The target is a DUF6883 domain-containing protein from Pseudomonadota, and the sequence shown may be only one domain of it. Structures and binding outcomes alike are computed here; none has been measured.

Target sequence: MATMPNADFAVVEDGKLLAYILDPSHKDGWPKGLFLAAQGFNVLDVESVRDALLVHGRTNQVSETVQTAFGVKYRVDGPMRAPAGDVQVRTVWQIDTGQTAPRFVTMVPLPRRL

The binder is a 64-residue miniprotein of three helices. The starting design lays all three against one face of the target.

Starting binder: DEEEDEEFDEEEKEFMKIMKKGGKQYQEIYKEMKKNPGDEELMKKLKEFLKEQKEFLDEYYGKE

Computed backbone of the complex, before any changes:
């Protein structure tokens, strides 16, 4: 599997950070923000989190590509660099039909391999 | 948008189940920190909580 197309142009929108992943009151986002904080991220340093997600998306291989009615989703599995050490993470990105830059959709930690 | 995503994969579903065990305390600490910005005792409480959460999460996630 290759890295996702146009990875160098990927973006993580402010809304995905401030109103979802890093918002402790978001119904689906708060566990992800807690996980990141537990890995040593300062969740008030939004740019450090953005950079870690972008690096993850640019440096790991696509594990799955999903065609949708509105574009192509890329699942990217691999280590993310965190202050407390590397952790296995899936980031999900989408290139909308007619666009070229992947936009961040979500992330989830991956379980330890046994 | 993301909160209504019915495309959650099995890894995300499992992660959410595991996090329910500890999430209430995180949200309560956050709520108190908004009321008392810069409170040193709340910062210490958060730091201790996060250390415990990392130890807990290392059973399921974390470094290889």
């Amino acid at each position: 599997m290759a890295t996702m197309p146009n990875a160098d142009f990927a973006v993580v929108e402010d809304g995905k950070l401030l109103a979802y992943i890093l918002d402790p009151s978001h119904k689906d986002g708060w566990p992800k923000g807690l996980f990141l904080a537990a890995q040593g991220f300062n969740v008030l340093d939004v740019e450090s989190v953005r950079d870690a997600l972008l690096v993850h998306g640019r440096t790991n291989q696509v594990s799955e590509t999903v065609q949708t009615a509105f574009g192509v989703k890329y699942r990217v599995d691999g280590p993310m660099r965190a202050p407390a050490g590397d952790v296995q993470v899936r980031t999900v990105w989408q290139i909308d039909t007619g666009q070229t830059a992947p936009r961040f959709v979500t992330m989830v930690p991956l379980p330890r391999r046994l | 948008d993301e909160e209504e995503d019915e495309e959650f994969d099995e890894e995300e579903k499992e992660f959410m189940k595991i996090m329910k065990k500890g999430g209430k305390q995180y949200q309560e600490i956050y709520k108190e920190m908004k009321k008392n910005p810069g409170d040193e005792e709340l910062m210490k409480k958060l730091k201790e909580f996060l250390k415990e959460q990392k130890e807990f999460l290392d059973e399921y996630y974390g470094k290889e």

Helix 1 of the binder sets F15, M16 and M19 against the target's P31, with F15 also reaching target K32, F35, V108 and P109. Helix 2 places Y26, Q27 and Y30 near target P24. Helix 3 lines F49, L50, Q53 and L57 along target L34, F35 and A37. At the binder's tail, Y61 covers target P109, L110 and P111. Charge helps at the edges: binder D9 pairs with target R90, and binder E12 with target K32.

Each design below changes the incumbent, meaning the best binder so far. Try to answer each question before reading on.

## K20R and L57F

In the starting design, binder K20 (helix 1) only brushes target W30, while binder L57 (helix 3) rests on target F35. What happens to affinity for the target when K20R and L57F are introduced into the binder?

Prediction: Affinity rises plainly, and both substitutions are carried forward.

F57 now reaches target L34 and A38 as well as F35, while R20 makes no lasting contact with the target. The larger aromatic ring probably covers more of this greasy patch, though the two substitutions were not separated.

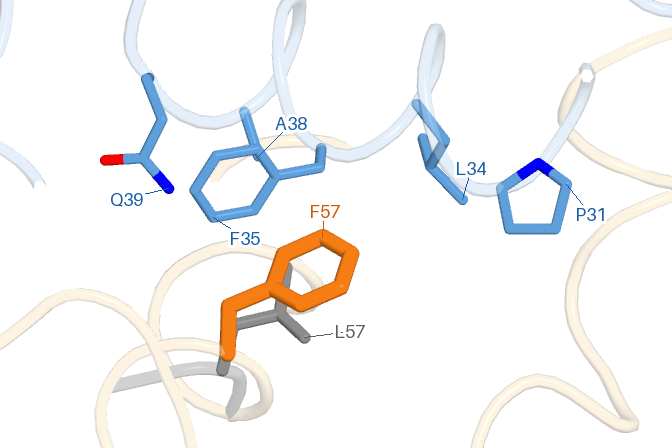
Close-up of L57F, with the old side chain in gray, the new one in orange and target residues P31, L34, F35, A38 and Q39 in blue. Each close-up shows one of several predicted models, with close polar atoms joined by dashes; the text goes by what most predictions agree on, which may be fewer bonds.

## F57Y and E59H

Binder F57 now touches target L34, F35 and A38. Nearby on helix 3, binder E59 merely grazes target R112. Assume F57Y and E59H were introduced together. Is binding to the target predicted to drop?

Prediction: Yes, a plain drop, so the incumbent keeps F57 and E59.

Y57 still meets target F35 and A38 but loses L34. H59 gains a hydrogen bond from its backbone to target R112, which does not make up the difference. Tyrosine's polar hydroxyl may suit this oily surface less well than phenylalanine.

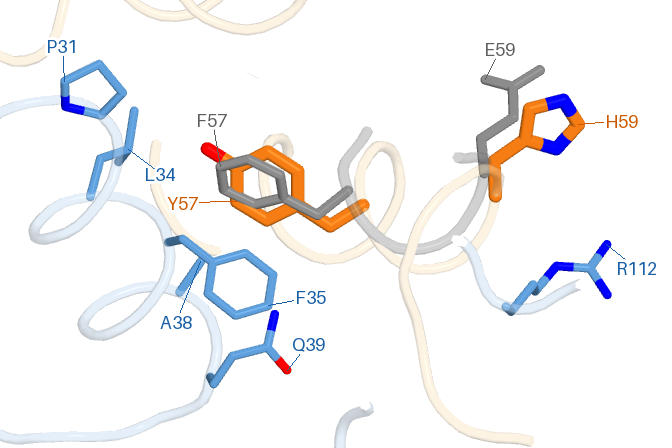
Close-up of F57Y and E59H, with target residues P31, L34, F35, A38, Q39 and R112.

## G23F, Q27V and L50F

Binder G23, in the loop before helix 2, lightly meets target W30. The side chain of binder Q27 hydrogen-bonds to the backbone of target P24 and touches P24 and S25. Binder L50, on helix 3, sits on target A37. Is there any binding benefit from combining G23F, Q27V and L50F?

Prediction: None. The combination is a large liability, and the incumbent stands.

The model no longer settles on one placement for the binder, so there are no new contacts to trust. Valine cannot replace glutamine's side-chain hydrogen bond, which may contribute, but three substitutions at once leave the blame unassigned.

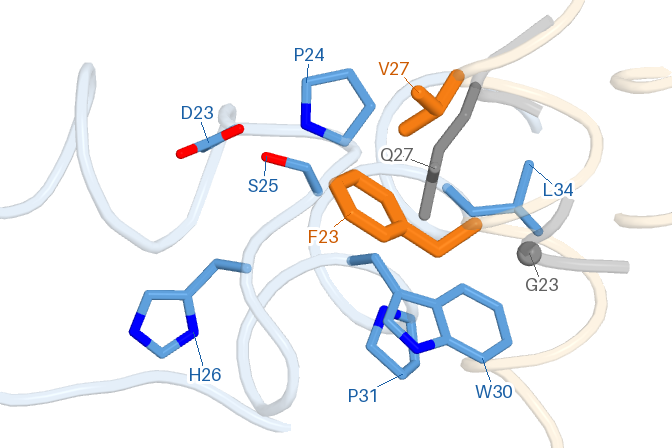
Close-up of G23F and Q27V, the variant laid onto the earlier design's pose, with target residues D23, P24, S25, H26, W30, P31 and L34.

## Q27N and E64M

Binder Q27 still holds the backbone of target P24. At the far end of the chain, binder E64 hydrogen-bonds to target Q88 and lies against it. True or false: Q27N with E64M would boost the binder's affinity for the target.

Prediction: False; affinity goes down plainly, and neither substitution is kept.

N27 has only glancing contact with target P24 and S25. M64 gains neighbors, touching target D86, V87, Q88 and R112, and its backbone hydrogen-bonds to R112. Asparagine's shorter side chain probably falls short of the old hydrogen bond, a loss that the busier tail may not repay.

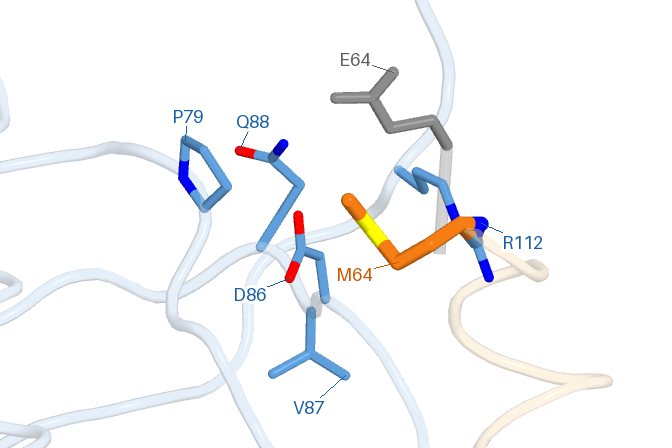
Close-up of E64M, the old binder laid onto the new pose, with target residues P79, D86, V87, Q88 and R112.

## K54G and K63R

Binder K54, on helix 3, rests against target A38 and A84. Binder K63, in the tail, lies on target R112. What happens to predicted affinity when K54G and K63R are introduced?

Prediction: Affinity falls by a large margin, and the incumbent is unchanged.

R63 looks productive: its side chain hydrogen-bonds to the backbone of target A38 and to target Q39, and it touches A84 and V87. G54, however, hardly meets A38. Glycine tends to loosen helices, which may outweigh the new bonds, although the pairing hides each substitution's share.

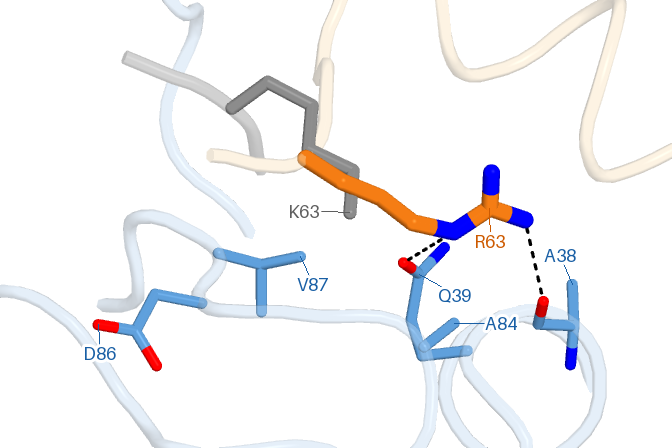
Close-up of K63R, the old binder laid onto the new pose, with target residues A38, Q39, A84, D86 and V87.

## F8A, E11D and Q27P

Binder F8, in the leading loop, has no lasting target contact. Binder E11, on helix 1, touches target P111, and binder Q27 keeps its bond to the backbone of P24. Assume F8A, E11D and Q27P were introduced. Is binding to the target predicted to drop?

Prediction: No, it's predicted to rise plainly, and all three substitutions join the incumbent.

D11 forms a salt bridge with target R90 and touches L110 and P111. P27 gives up the hydrogen bond but meets target W30, and A8 just grazes R75. The new pairing of opposite charges at D11 is a plausible contributor, though the gain belongs to the trio.

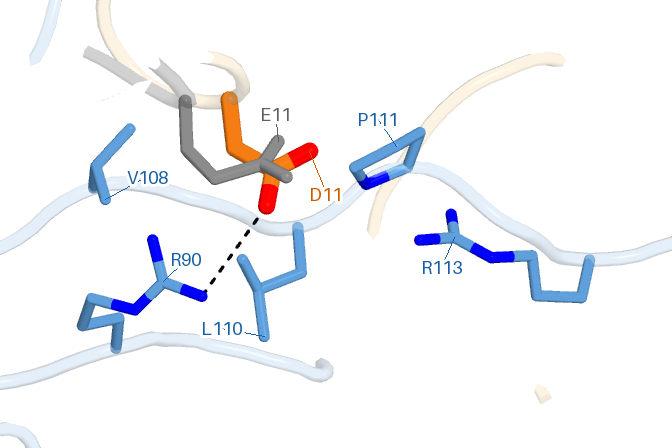
Close-up of E11D, with target residues R90, V108, L110, P111 and R113.

## A8L and M19W

Binder A8 lightly meets target R75. Binder M19, on helix 1, touches target W30, P31 and L34. Is there any binding benefit from A8L and M19W?

Prediction: None. Together they are a plain liability, and A8 and M19 stay.

L8 finds target V92, but W19 keeps only L34, losing W30 and P31. Tryptophan's bulk may be too much for this spot, despite the extra surface it offers.

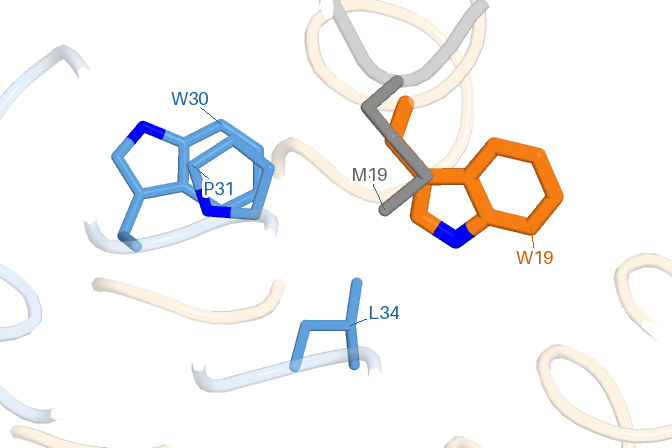
Close-up of M19W, with target residues W30, P31 and L34.

## P27F, K54Q and Y61H

Binder P27 rests on target W30, and binder K54 skims target A38 and A84. Binder Y61, in the tail, covers target P109, L110 and P111. True or false: P27F, K54Q and Y61H together would boost the binder's affinity for the target.

Prediction: False; affinity goes down sharply, and the incumbent remains.

Once more the model finds no dependable placement, so the new contacts cannot be read. Histidine is smaller and more polar than tyrosine, a likely poor trade over a greasy patch, but any of the three could be responsible.

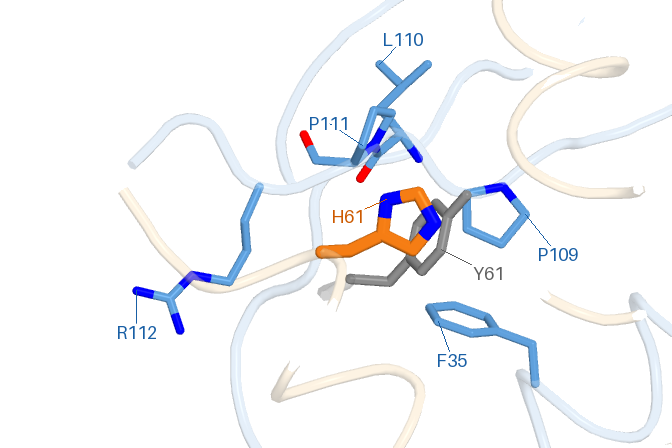
Close-up of Y61H, the variant laid onto the earlier design's pose, with target residues F35, P109, L110, P111 and R112.

## R20G and F57Y

Binder R20 now forms a salt bridge with target D28. Binder F57 still spans target L34, F35 and A38. What happens to predicted affinity when R20G and F57Y are introduced?

Prediction: Affinity falls steeply, so R20 and F57 are retained.

G20 makes no lasting contact with the target, and Y57 again loses L34 while keeping F35 and A38. Removing arginine's positive charge from beside the acidic D28 is a likely cost, on top of whatever the tyrosine does.

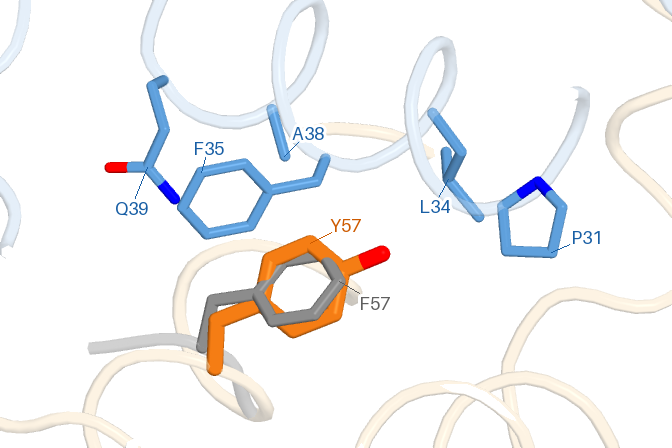
Close-up of F57Y, with target residues P31, L34, F35, A38 and Q39.

## Q53H and F57L

Binder Q53, on helix 3, sits on target L34, one of the residues also covered by binder F57. Assume Q53H and F57L were introduced. Is binding to the target predicted to drop?

Prediction: Yes, a plain drop, and the incumbent keeps both residues.

H53 still rests on L34, but L57 only skims target F35, A38 and Q39. Leucine is smaller than phenylalanine and probably leaves this patch less covered, though histidine's effect is not isolated.

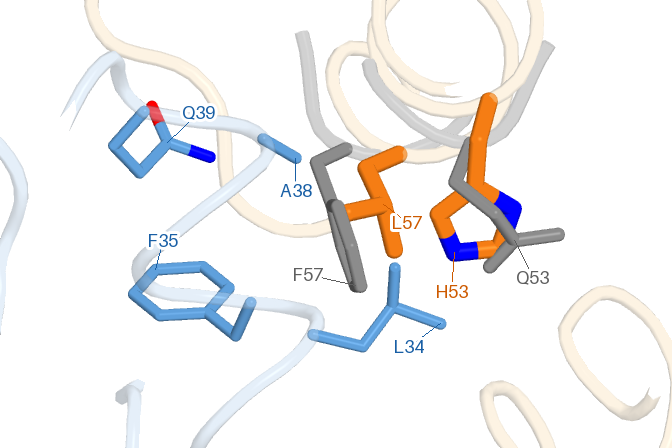
Close-up of F57L and Q53H, with target residues L34, F35, A38 and Q39.

## M19A and G62P

Binder M19 touches target W30, P31 and L34. Binder G62, in the tail, has only light contacts, among them target Q88 and R112. Is there any binding benefit from M19A and G62P?

Prediction: Yes, a plain predicted benefit, and both substitutions are carried forward.

A19 keeps only P31, while P62 settles on R112. Elsewhere, binder R20 reaches W30, and binder Y30 gains target V43 and L44. Proline is stiffer than glycine and may steady the tail, but the pair shares the credit.

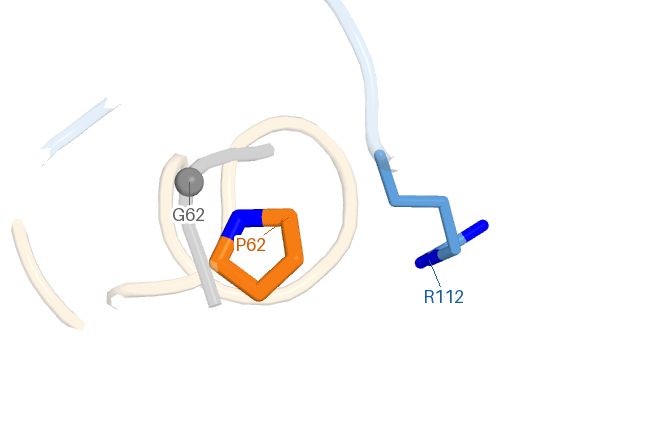
Close-up of G62P, the old binder laid onto the new pose, with target residue R112.

## G23E and P62E

Binder G23 skims target W30 and L34, and binder P62 rests on target R112. True or false: G23E with P62E would boost the binder's affinity for the target.

Prediction: False; affinity goes down by a large margin, and neither glutamate is kept.

E23 lies against W30 and L34, while E62 turns up on target Q88 instead of R112. Binder A19 loses P31, and binder R20 loses W30. These shifts do not fully explain so large a fall, especially as a negative charge near arginine would normally seem welcome.

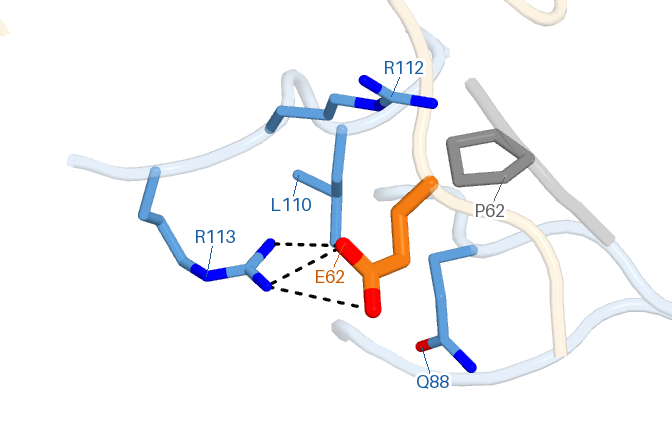
Close-up of P62E, with target residues Q88, L110, R112 and R113.

## F15M and E59V

Binder F15, on helix 1, touches target P31, K32, F35, V108 and P109. The backbone of binder E59 hydrogen-bonds to target R112. What happens to predicted affinity when F15M and E59V are introduced?

Prediction: Affinity falls plainly, and the incumbent holds.

M15 touches the same five target residues, while V59 has no lasting contact. The loss of an aromatic ring at 15 or of the hydrogen bond at 59 could matter; this design cannot say which.

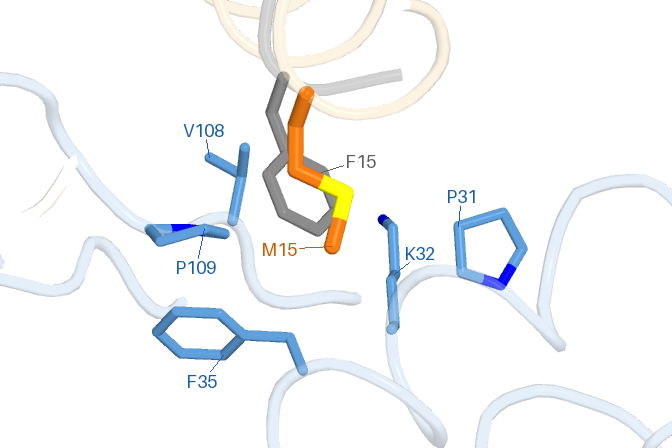
Close-up of F15M, with target residues P31, K32, F35, V108 and P109.

## Y26F and E59N

Binder Y26, on helix 2, touches target W30, G33 and L34, and binder E59 still has its backbone bond to R112. Assume Y26F and E59N were introduced. Is binding to the target predicted to drop?

Prediction: No, it's predicted to stay about level, and the incumbent is kept.

F26 meets the same three target residues, and N59 loses the bond to R112. The two side chains at 26 are both aromatic and similar in size, which probably explains the unchanged contacts. The bond at 59 also looks less essential, unless F26 is masking a cost.

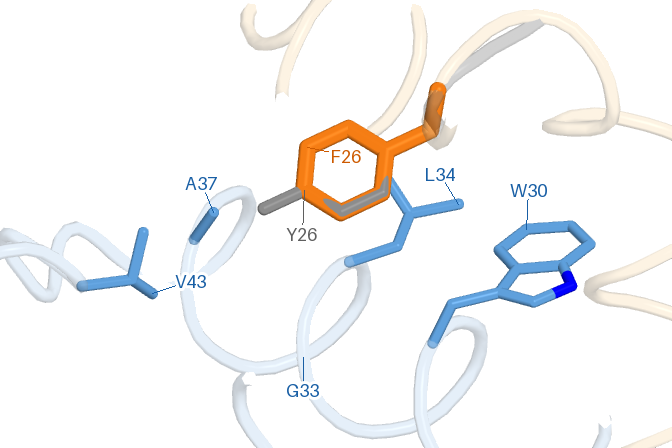
Close-up of Y26F, with target residues W30, G33, L34, A37 and V43.

## E4F and E7Y

Binder E4, in the leading loop, has no lasting target contact. Binder E7 forms a salt bridge with target R75 but lies near another negative residue, the binder's own E64. Is there any binding benefit from E4F and E7Y?

Prediction: No clear benefit, no clear harm; the incumbent stays as it was.

F4 still finds no lasting contact. Y7 touches target V66 and R75, apparently exchanging a charge pairing for surface contact at little net cost.

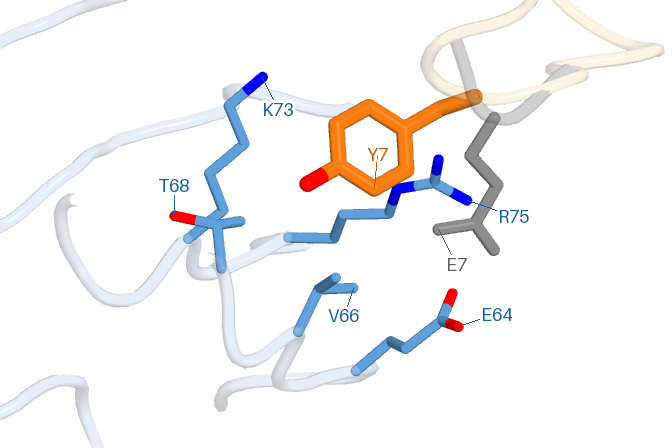
Close-up of E7Y, with target residues E64, V66, T68, K73 and R75.

## D11W and Y61S

Binder D11 has its salt bridge with target R90 and touches L110. Binder Y61 covers target F35, P109, L110 and P111. True or false: D11W with Y61S would boost the binder's affinity for the target.

Prediction: False; affinity goes down heavily, and both original residues remain.

W11 lies on target L110 and P111, but S61 scarcely meets L110, P111 and R112. The whole binder shifts, and binder D9 also loses its salt bridge with R90. Tryptophan cannot supply aspartate's negative charge, and little serine cannot cover what tyrosine did; either could be the main cost.

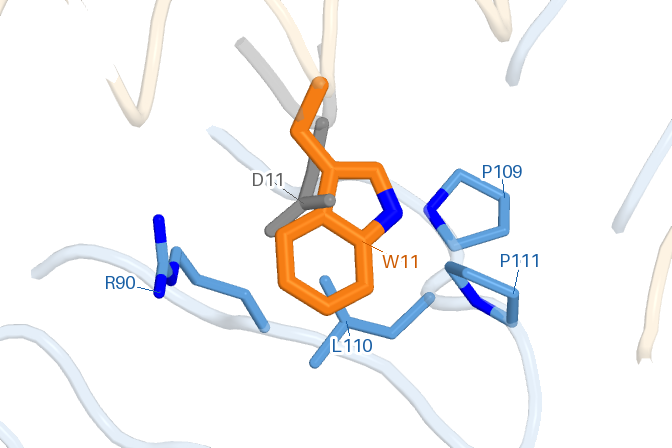
Close-up of D11W, with target residues R90, P109, L110 and P111.

## E7Y and Q53V

Binder E7 again starts with its salt bridge to target R75, and binder Q53 rests on target L34. What happens to predicted affinity when E7Y and Q53V are introduced?

Prediction: Affinity holds about steady, and neither substitution is adopted.

Y7 touches target V66 and R75, adding a backbone hydrogen bond to R75, and V53 remains on L34. Losing glutamate's charge again appears to be offset by tyrosine's contacts.

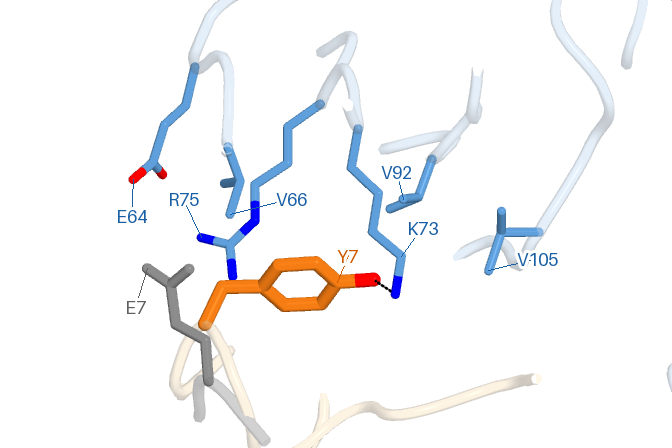
Close-up of E7Y, with target residues E64, V66, K73, R75, V92 and V105.

## K34I and E64Q

Binder K34, on helix 2, has no lasting target contact. Binder E64 shares a backbone-to-backbone hydrogen bond with target D86, touches D86 and Q88, and hydrogen-bonds to Q88. Assume K34I and E64Q were introduced. Is binding to the target predicted to drop?

Prediction: No, it's predicted to rise plainly, and both substitutions enter the incumbent.

I34 just grazes target L44. Q64 keeps the backbone bond to D86 but loses its other contacts, so contact alone does not explain the gain. Removing a negative charge beside the acidic D86 may help, though K34I could equally contribute.

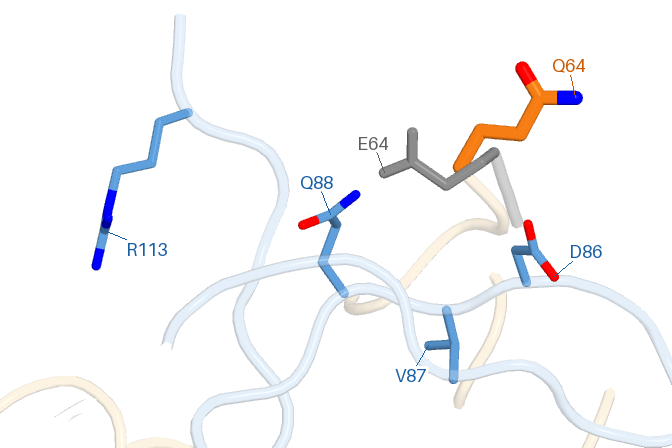
Close-up of E64Q, with target residues D86, V87, Q88 and R113.

## The final design

This last incumbent is the best design overall, with a large predicted improvement over the start. It carries F8A, E11D, M19A, K20R, Q27P, K34I, L57F, G62P and E64Q.

Final binder: DEEEDEEADEDEKEFMKIARKGGKQYPEIYKEMIKNPGDEELMKKLKEFLKEQKEFFDEYYPKQ

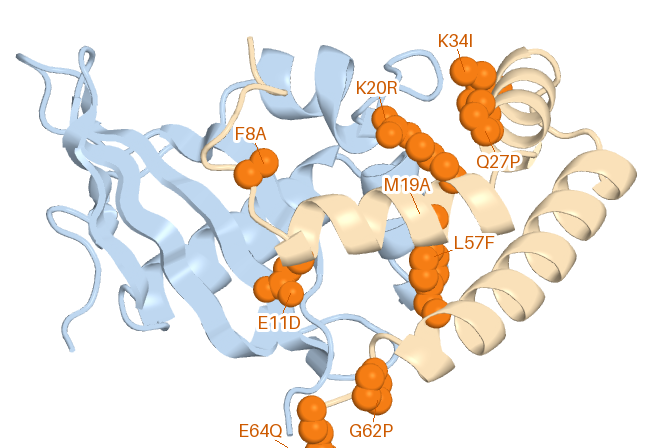
The whole final complex, with the target in pale blue, the binder in pale orange and the side chains that differ from the start as orange spheres.

## What this target wants from a binder

The predictions favor an aromatic, oily core. Binder F57 covers target L34, F35 and A38, and every design replacing it with tyrosine or leucine fares worse, always with a companion substitution. Binder F15 and Y61 extend that core to target V108, P109, L110 and P111. Methionine at 15, and histidine or serine at 61, appear only in designs that lose. At 26, either tyrosine or phenylalanine seems acceptable.

Around the core, charge should complement the target. Acidic D9 and D11 suit target R75, R90 and R113, E12 suits K32, and basic R20 suits D28. Losing the charge at 11 or 20 accompanies large predicted falls. Position 7 is more forgiving, since tyrosine there leaves predictions level.

Size matters too. Alanine at 19 belongs to an improved design, tryptophan to a weaker one. Proline at 27 and 62 also arrives with gains, while the alternatives tried after it, phenylalanine at 27 and glutamate at 62, come with large losses. At 64, glutamine looks preferable to glutamate beside target D86.

Finally, the predictions advise caution with G23 and K54: every design changing either one falls sharply. Because substitutions always came in groups, these are preferences to test one at a time, not settled rules.